# Shaping a nanobody against a Paenibacillus DNA ligase

The target, from the ATP-dependent DNA ligase of Paenibacillus: MKIKNFKTIDAIILGYRTEPQFGLVLGLHFKTVRYKPVGIVEFGFRVDDKRAFLEIAKQIQTRIDKKTYWIEPMLCCQIQYLERTDQHQLRTTIFKGFLFDKDPENCYWTY

The starting nanobody (VHH): QVQLVESGGGLVQAGGSLRLSCAASGLTSSIYSSGWFRQAPGKEREFVAAILGGRLTLYADSVKGRFTISRDNSKNTQYLQMNSLKPEDTAVYYCAAASSGLGLGAGSFDYWGQGTQVTVSS

Computed backbone of the complex, before any changes:
Amino acid sequence: MKIKNFKTIDAIILGYRTEPQFGLVLGLHFKTVRYKPVGIVEFGFRVDDKRAFLEIAKQIQTRIDKKTYWIEPMLCCQIQYLERTDQHQLRTTIFKGFLFDKDPENCYWTY
Amino acid sequence: QVQLVESGGGLVQAGGSLRLSCAASGLTSSIYSSGWFRQAPGKEREFVAAILGGRLTLYADSVKGRFTISRDNSKNTQYLQMNSLKPEDTAVYYCAAASSGLGLGAGSFDYWGQGTQVTVSS
């Protein structure tokens, strides 16, 4: 029997990608580095999540770098994930919702 | 039932200022997002400004630096301070509110006011 032991974490939205599919670039704070990219979430969005996010994101875009549209790190989200890698990346991520009232300064990589 | 009522519109010369108010009544839950939209004759309603949750404040590019949205939760009232007004700001301004949900499109807001006319003369 396969046991799925998903965990949750509140992450900062650092940017997004639209190709090959919509995804959010997630960030967290570590002891020695702030706003570190820790993965991309591409699943779990409701029908209107993508449109709603893009309306917000275009107001706070800072730069475009290859495939990534970077934004002001002002918006957080709740993420489910299955595991963490040795390179501090979140894998098998699922978007659970935006957290408008979460302070991005309080999104830490926690054990 | 929630009712939103705008006030503060009027006629003003270019370069002038107006402050719009929007009072909410009949609330049964917290307002999660507050917004202002506008519609000029013959044009679609467009986003002006929003407060999403308690932290994120957003503006359309055309009004950044000139308009300021704010909210007084103790009075269930939101405001739009409009400075350095231009003739192209002429429109009916609508306040909007959502008790949940996301986004800046008109379909993302549950409650709407009747609108208040702002006319900016050259």

The site has a hydrophobic centre, where target Ile56 and Ile60 on a helix join Met74, Leu75, Phe98 and Phe100. Charged target residues flank it: Asp48, Arg51 and Glu55 on the helical side, and Asp101, Lys102 and Asp103 in a loop. The nanobody covers the centre with Tyr32 from CDR1, Leu52, Leu56 and Leu58 from CDR2, and Leu102 and Leu104 from CDR3.

All structures and effects described here are a model's predictions, untested by experiment. Numbering is sequential along each chain and follows no antibody scheme. Residues belong to the nanobody unless marked as the target's, and each design is compared with its parent, the best design up to that point.

## Design 1: Tyr59Thr and Leu104Val

For Tyr59Thr with Leu104Val, the model expects binding to fall. In the parent, Tyr59 in CDR2 only grazes target Gln59, while Leu104 rests against target Glu55 and Ile56 and hydrogen bonds to that glutamate through its backbone. The shorter valine may not reach the helix as well, but the variant cannot be placed reliably, and either substitution could be responsible. The starting nanobody remains the parent.

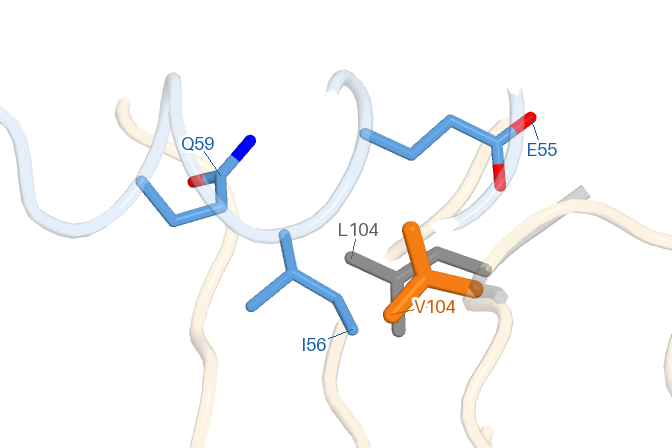
Leu104Val overlaid on the parent's pose beside target Glu55, Ile56 and Gln59, with the old side chain gray, the new one orange and target residues blue. Throughout, dashed lines are the polar contacts of just the one model drawn; the text counts only contacts that most of the models share.

## Design 2: Gly53Val and Leu104Met

Once Gly53Val and Leu104Met are introduced, the nanobody is predicted to become a weaker binder. Gly53 in CDR2 lies at the edge of target Phe100 and Asp101, where a branched side chain might crowd the loop. Methionine keeps position 104 hydrophobic, but is more flexible than leucine and may fit target Ile56 less snugly. With no dependable pose these remain guesses, and neither substitution is kept.

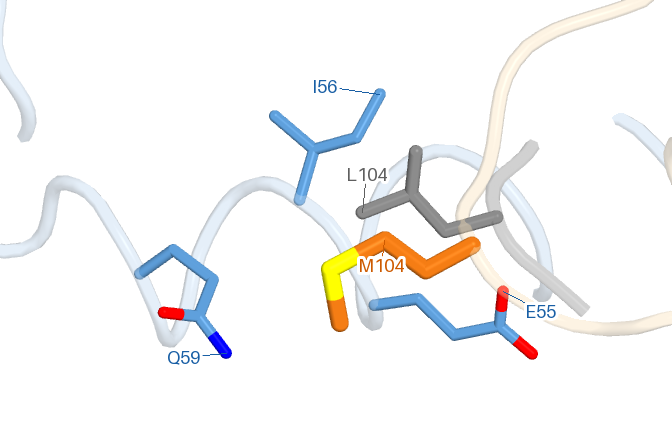
Leu104Met beside target Glu55, Ile56 and Gln59.

## Design 3: Leu52Trp and Leu102Ile

Following Leu52Trp and Leu102Ile, predicted binding is reduced. Both leucines sit on the hydrophobic centre, Leu52 against target Ile56 and Phe100, and Leu102 against target Phe98 and Phe100. Tryptophan adds considerable bulk, and isoleucine moves the branch toward the backbone. Both are still hydrophobic, so shape may be the difficulty, although the new contacts are uncertain. The parent stays.

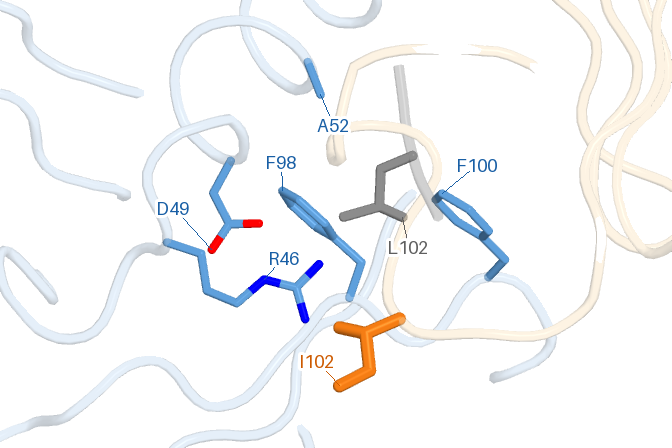
Leu102Ile on the parent's pose, with target Ala52, Phe98 and Phe100.

## Design 4: Arg55Gly and Leu102Phe

For Arg55Gly with Leu102Phe, binding is expected to fall sharply. Arg55 in CDR2 lies along target Phe100 and Asp101 and forms a salt bridge with target Asp103, which glycine cannot do. Phenylalanine at 102 could in principle stack with the target's aromatic rings, but may be too large for leucine's place. The model finds no convincing arrangement, so the cause stays open and the pair is dropped.

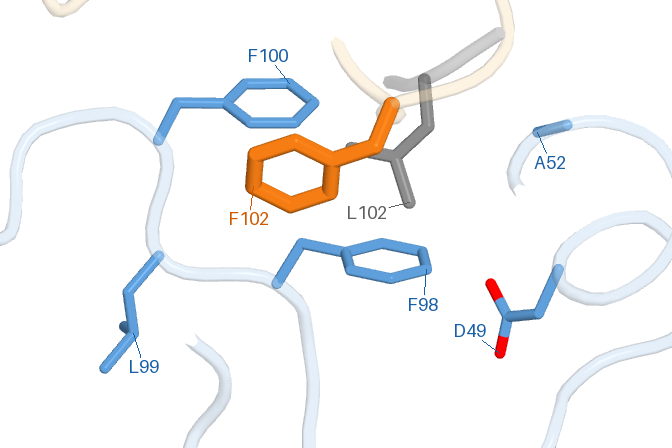
Leu102Phe on the parent's pose, near target Ala52, Phe98 and Phe100.

## Design 5: Leu52Tyr and Arg55Lys

Once Leu52Tyr and Arg55Lys are in place, the modelled nanobody binds more weakly. Lysine preserves the positive charge that faces target Asp103, whereas tyrosine puts a larger ring and a hydroxyl where leucine meets target Ile56 and Phe100. The tyrosine is the greater chemical departure, but it is not tested alone and the pose is unresolved. The parent is unchanged.

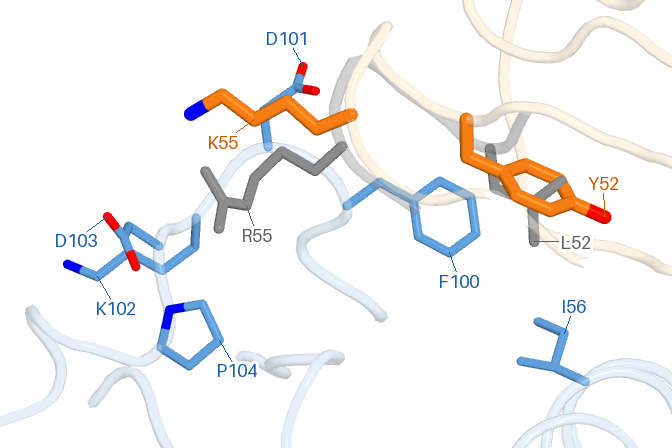
Arg55Lys and Leu52Tyr on the parent's pose, with target Ile56, Phe100 and Asp103.

## Design 6: Gly105Arg and Ser108Asp

Following Gly105Arg and Ser108Asp, predicted binding is greatly enhanced. In the parent's CDR3, Gly105 offers only a backbone hydrogen bond to target Glu55, and Ser108 has no lasting contact. Now Arg105 forms a salt bridge with target Glu55 and lies against target Arg51, while Asp108 pairs with that same target arginine. Each new residue also has a like charge nearby, but the complementary pairing appears to outweigh the repulsion.

Elsewhere, Leu56 gains target Ile60 and Leu102 gains target Phe53, while Arg55 loses its bridge to target Asp103 and Leu104 its backbone hydrogen bond. Both substitutions are carried into the new parent.

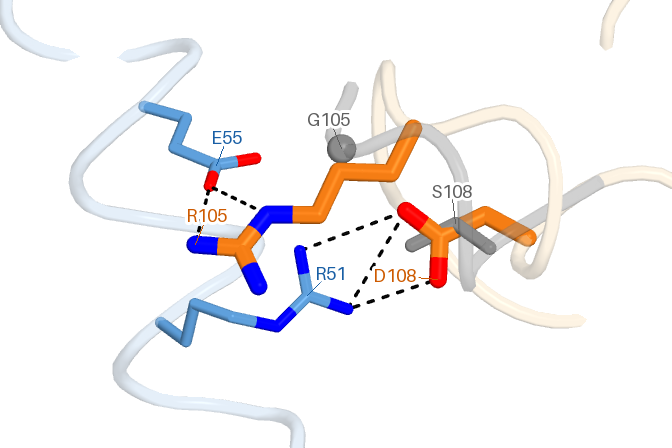
Gly105Arg and Ser108Asp with target Arg51 and Glu55.

## Design 7: Tyr32Ile and Leu104Lys

For Tyr32Ile with Leu104Lys, the model expects binding to drop. Isoleucine keeps the tyrosine's contact with target Phe100. Lysine, however, gives up the leucine's packing against target Ile56 and merely brushes target Glu55 and Gln59, forming no salt bridge. Lost hydrophobic contact is a plausible cause, though Arg55 also loses a hydrogen bond to the backbone of target Lys102. Design 6 remains the parent.

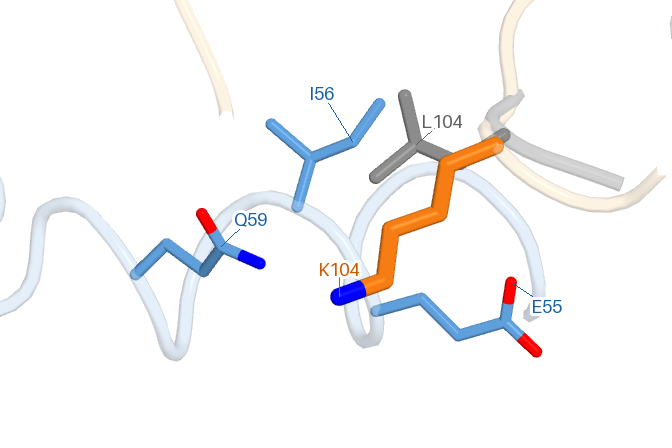
Leu104Lys with target Glu55, Ile56 and Gln59.

## Design 8: Tyr59Thr and Gly103Trp

Once Tyr59Thr and Gly103Trp are introduced, the nanobody is predicted to be a much weaker binder. Gly103 in CDR3 sits lightly by target Ala52 and Ile56; the tryptophan instead meets target Phe98, and the nanobody shifts on the site. Position 59 trades a backbone hydrogen bond to target Gln59 for a hydrogen bond to target Glu55. Arg55 finds target Glu72, but Leu58 leaves target Gln59 and Leu102 leaves target Ala52. Making room for the ring may cost more than the new contacts return, and the design is set aside.

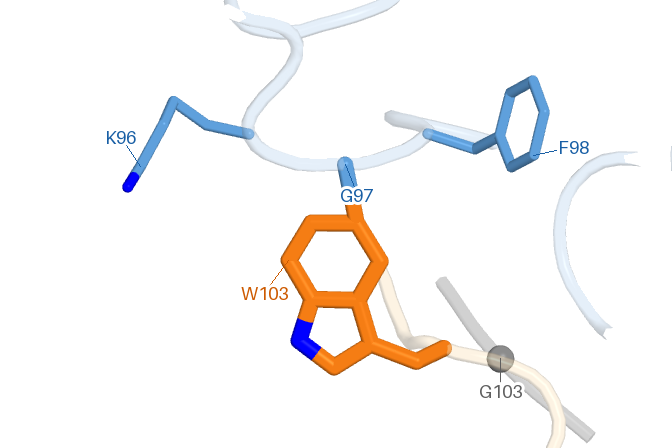
Gly103Trp with target Lys96, Gly97 and Phe98, the parent overlaid on the new pose.

## Design 9: Leu52Glu and Leu58Pro

Following Leu52Glu and Leu58Pro, computed binding is greatly reduced. Both leucines touch target Ile56 in the parent, and Leu58 also meets target Gln59. Glutamate would bring a charge onto a nonpolar surface, and proline could distort the CDR2 backbone. Either might explain why no credible pose emerges, and neither is retained.

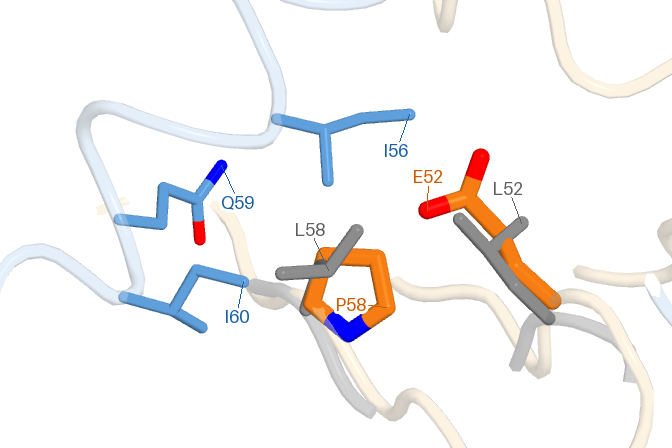
Leu58Pro and Leu52Glu on the parent's pose, with target Ile56, Gln59 and Ile60.

## Design 10: Arg55Glu and Leu58Gln

For Arg55Glu with Leu58Gln, the model expects a steep fall in binding. The parent's Arg55 hydrogen bonds to the backbone of target Lys102 and rests on target Asp103, so a glutamate there could be repelled. Glutamine at 58 meanwhile offers target Ile56 a polar partner in place of a hydrophobic one. The variant's placement is too uncertain to check either idea, and the parent stands.

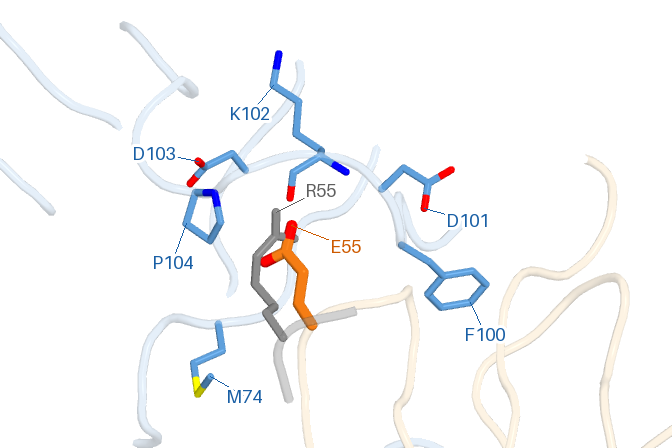
Arg55Glu on the parent's pose, near target Asp101, Lys102 and Asp103.

## Design 11: Tyr32Lys and Gly101Arg

Once Tyr32Lys and Gly101Arg are introduced, the nanobody is predicted to become a tighter binder. Lys32 keeps the contact with target Phe100 and adds a salt bridge to target Asp101. In CDR3, where Gly101 only skims target Phe100, arginine reaches out to pair with target Asp48, despite the nearby target Arg51. Leu102 loses target Ala52 and Phe53, but engaging the acidic rim seems to more than compensate. The pair shares the credit, and this design becomes the parent.

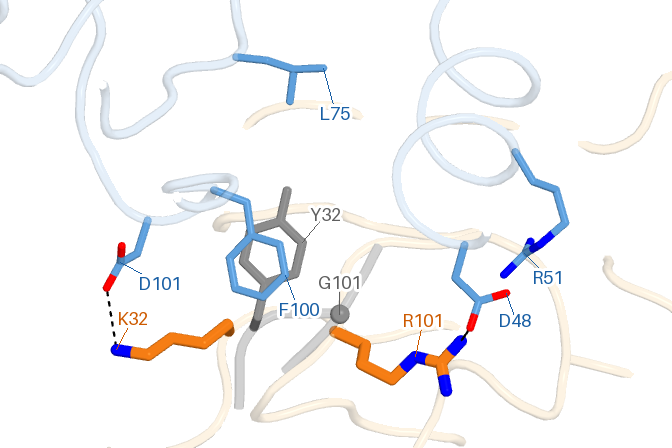
Tyr32Lys and Gly101Arg with target Asp48, Arg51, Phe100 and Asp101.

## Design 12: Gly54Pro and Ser100Ile

Following Gly54Pro and Ser100Ile, modelled binding is enhanced. Gly54 in CDR2 has no persistent contact in this parent, whereas proline settles against target Asp101 and Lys102 and may also stiffen the turn. Ile100 in CDR3, like the serine before it, hardly reaches target Phe100, so any contribution it makes is not evident from the contacts. Arg55 regains its salt bridge with target Asp103 and picks up target Met74, while Lys32 loses its bridge to target Asp101. Both substitutions go forward.

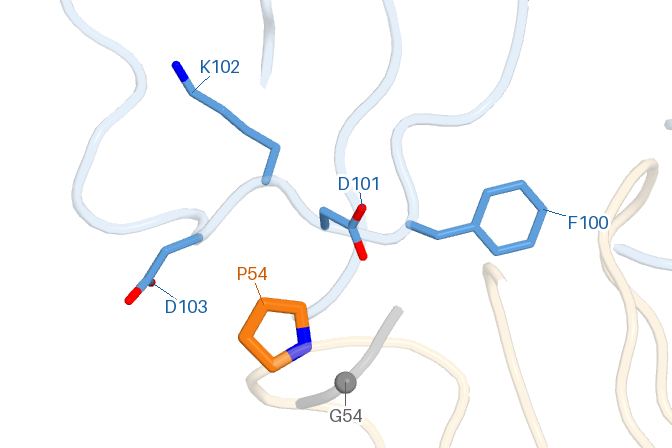
Gly54Pro with target Phe100, Asp101, Lys102 and Asp103, the previous parent overlaid on the new pose.

## Design 13: Ser33Ala and Arg55Gly

For Ser33Ala with Arg55Gly, the model expects binding to hold about level. Removing the arginine forfeits the salt bridge to target Asp103 and the packing against target Met74 and Pro104. In exchange, position 33 in CDR1 goes from a glancing to a firm contact with target Phe100, and Gly53 forms a backbone-to-backbone hydrogen bond with that residue. Arg55 thus looks dispensable here, perhaps because these gains offset its loss. Design 12 remains the parent.

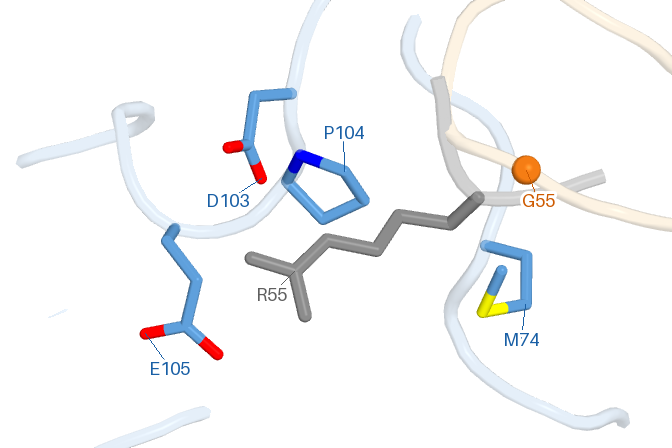
Arg55Gly with target Met74, Asp103, Pro104 and Glu105.

## Design 14: Pro54Glu and Gly103Arg

Once Pro54Glu and Gly103Arg are made, the nanobody is expected to bind far more weakly. Glutamate replaces the proline ring with a negative charge next to target Asp101. Arginine needs room beside target Ala52 and Ile56, where glycine needs almost none. Repulsion and crowding are both reasonable suspects, though there is no trustworthy pose to show them. The parent is kept.

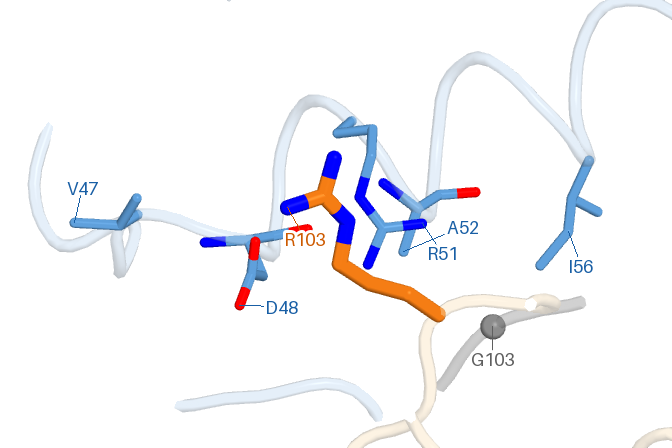
Gly103Arg on the parent's pose, with target Asp48, Arg51, Ala52 and Ile56.

## Design 15: Arg101Leu and Arg105Lys

Following Arg101Leu and Arg105Lys, predicted binding is sharply reduced. Leu101 still touches target Asp48 but cannot form the arginine's salt bridge. Lys105 keeps the bridge to target Glu55, yet no longer lies against target Arg51. The loss could reflect the missing charge at 101, the missing flat guanidinium group at 105, or both. The two arginines stay.

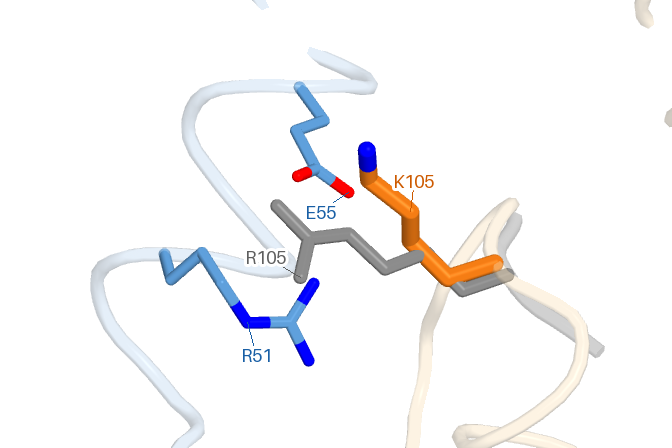
Arg105Lys with target Arg51 and Glu55.

## Design 16: Arg55Pro and Gly103Pro

For Arg55Pro with Gly103Pro, binding is expected to fall a long way. Proline removes the charge that pairs with target Asp103, and also replaces the glycine beside target Ala52 and Ile56. Since design 13 tolerates losing Arg55, backbone strain in either loop or crowding at 103 seems likelier than the lost salt bridge alone. The model does not settle on a pose, and both prolines are discarded.

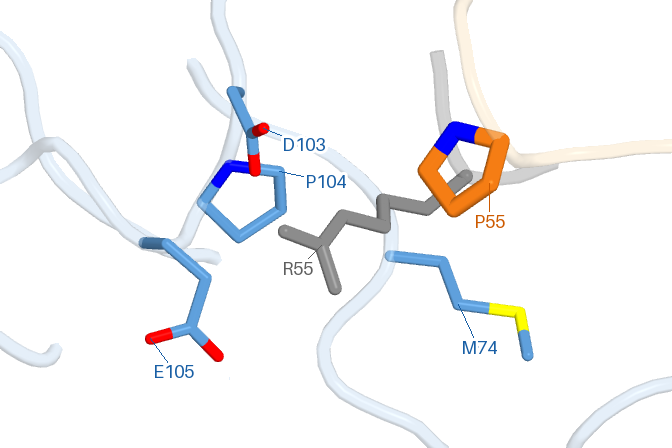
Arg55Pro on the parent's pose, with target Met74, Asp103 and Pro104.

## Design 17: Leu52Ser and Pro54Ser

Once Leu52Ser and Pro54Ser are introduced, the modelled nanobody becomes a much weaker binder. In the parent, Leu52 covers target Ile56, and Pro54 leans on target Asp101 and Lys102. Small, polar serines would bury less surface and probably loosen CDR2, although where this variant sits is unclear. The parent is unchanged.

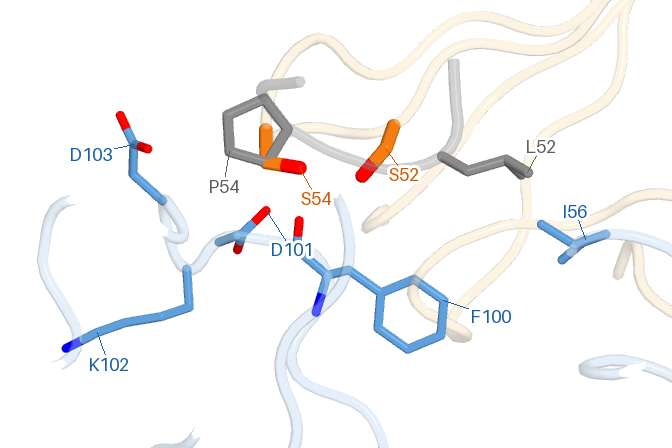
Pro54Ser and Leu52Ser on the parent's pose, with target Ile56, Phe100, Asp101 and Lys102.

## Design 18: Leu102Ile and Arg105Tyr

Following Leu102Ile and Arg105Tyr, computed binding is strongly reduced. Ile102 retains the leucine's contacts with target Ile56, Phe98 and Phe100, and even adds target Leu75. Tyr105 makes a neutral hydrogen bond to target Glu55 in place of the salt bridge and loses target Arg51. The contacts point toward position 105, but isoleucine also features in the weaker design 3 and cannot be cleared. Neither is adopted.

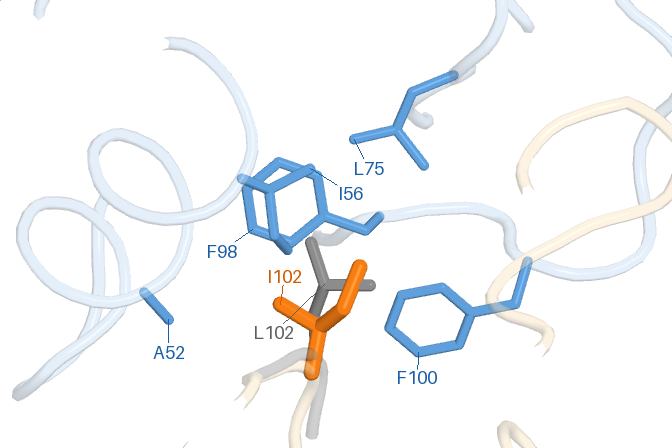
Leu102Ile with target Ile56, Leu75, Phe98 and Phe100.

## Design 19: Pro54Asn and Leu104Ser

For Pro54Asn with Leu104Ser, the model expects binding to fall steeply. Asn54 has no stable contact to replace the proline's with target Asp101 and Lys102. Ser104 loses target Ile56 and only grazes target Glu55. Packing is thus lost on both the loop and the helix, which probably outweighs small gains such as Leu102 meeting target Ala52. The parent stays.

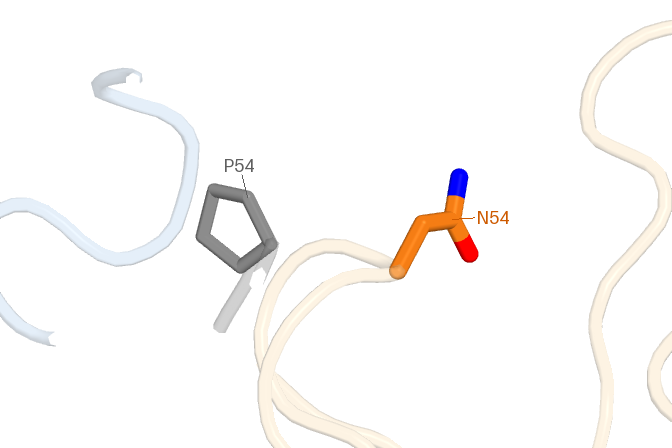
Pro54Asn with the parent overlaid on the new pose and no target residue near enough to draw.

## The final design

The best design overall is design 12, which carries Tyr32Lys, Gly54Pro, Ser100Ile, Gly101Arg, Gly105Arg and Ser108Asp. It is predicted to bind far better than the starting nanobody, and its interface is modelled with confidence.

Its sequence: QVQLVESGGGLVQAGGSLRLSCAASGLTSSIKSSGWFRQAPGKEREFVAAILGPRLTLYADSVKGRFTISRDNSKNTQYLQMNSLKPEDTAVYYCAAASIRLGLRAGDFDYWGQGTQVTVSS

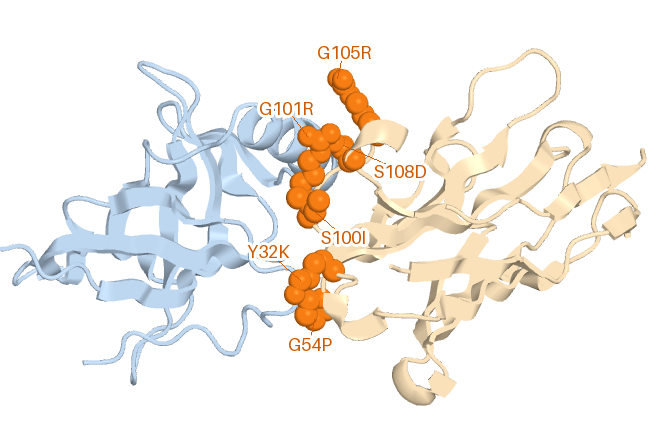
The final complex, with the target pale blue, the nanobody pale orange and the side chains that differ from the start as orange spheres.

## What this target wants from a binder

The predictions favor leucines over the hydrophobic centre. Leu52, Leu58, Leu102 and Leu104 converge on target Ile56, and Leu102 also reaches target Phe98 and Phe100. Leu56, which is never varied, covers target Ile60, Met74 and Leu75.

At the rim they favor complementary charges, especially Arg105 and Asp108 opposite target Glu55 and Arg51, along with Arg101 opposite target Asp48. On the loop side, Pro54 suits target Asp101 and Lys102, and Lys32 lies against target Phe100. Arg55 pairs with target Asp103 but can give way to glycine, at least alongside Ser33Ala. Most of the retained substitutions replace a glycine or serine that offers the target little side-chain contact.

Because substitutions come in pairs, lessons about single positions are inferences. With that caution, the predictions argue against reshaping the central leucines or making them polar, enlarging Gly103, exchanging Pro54 for a polar residue, facing the target's acidic loop with glutamate, or giving up the CDR3 arginines.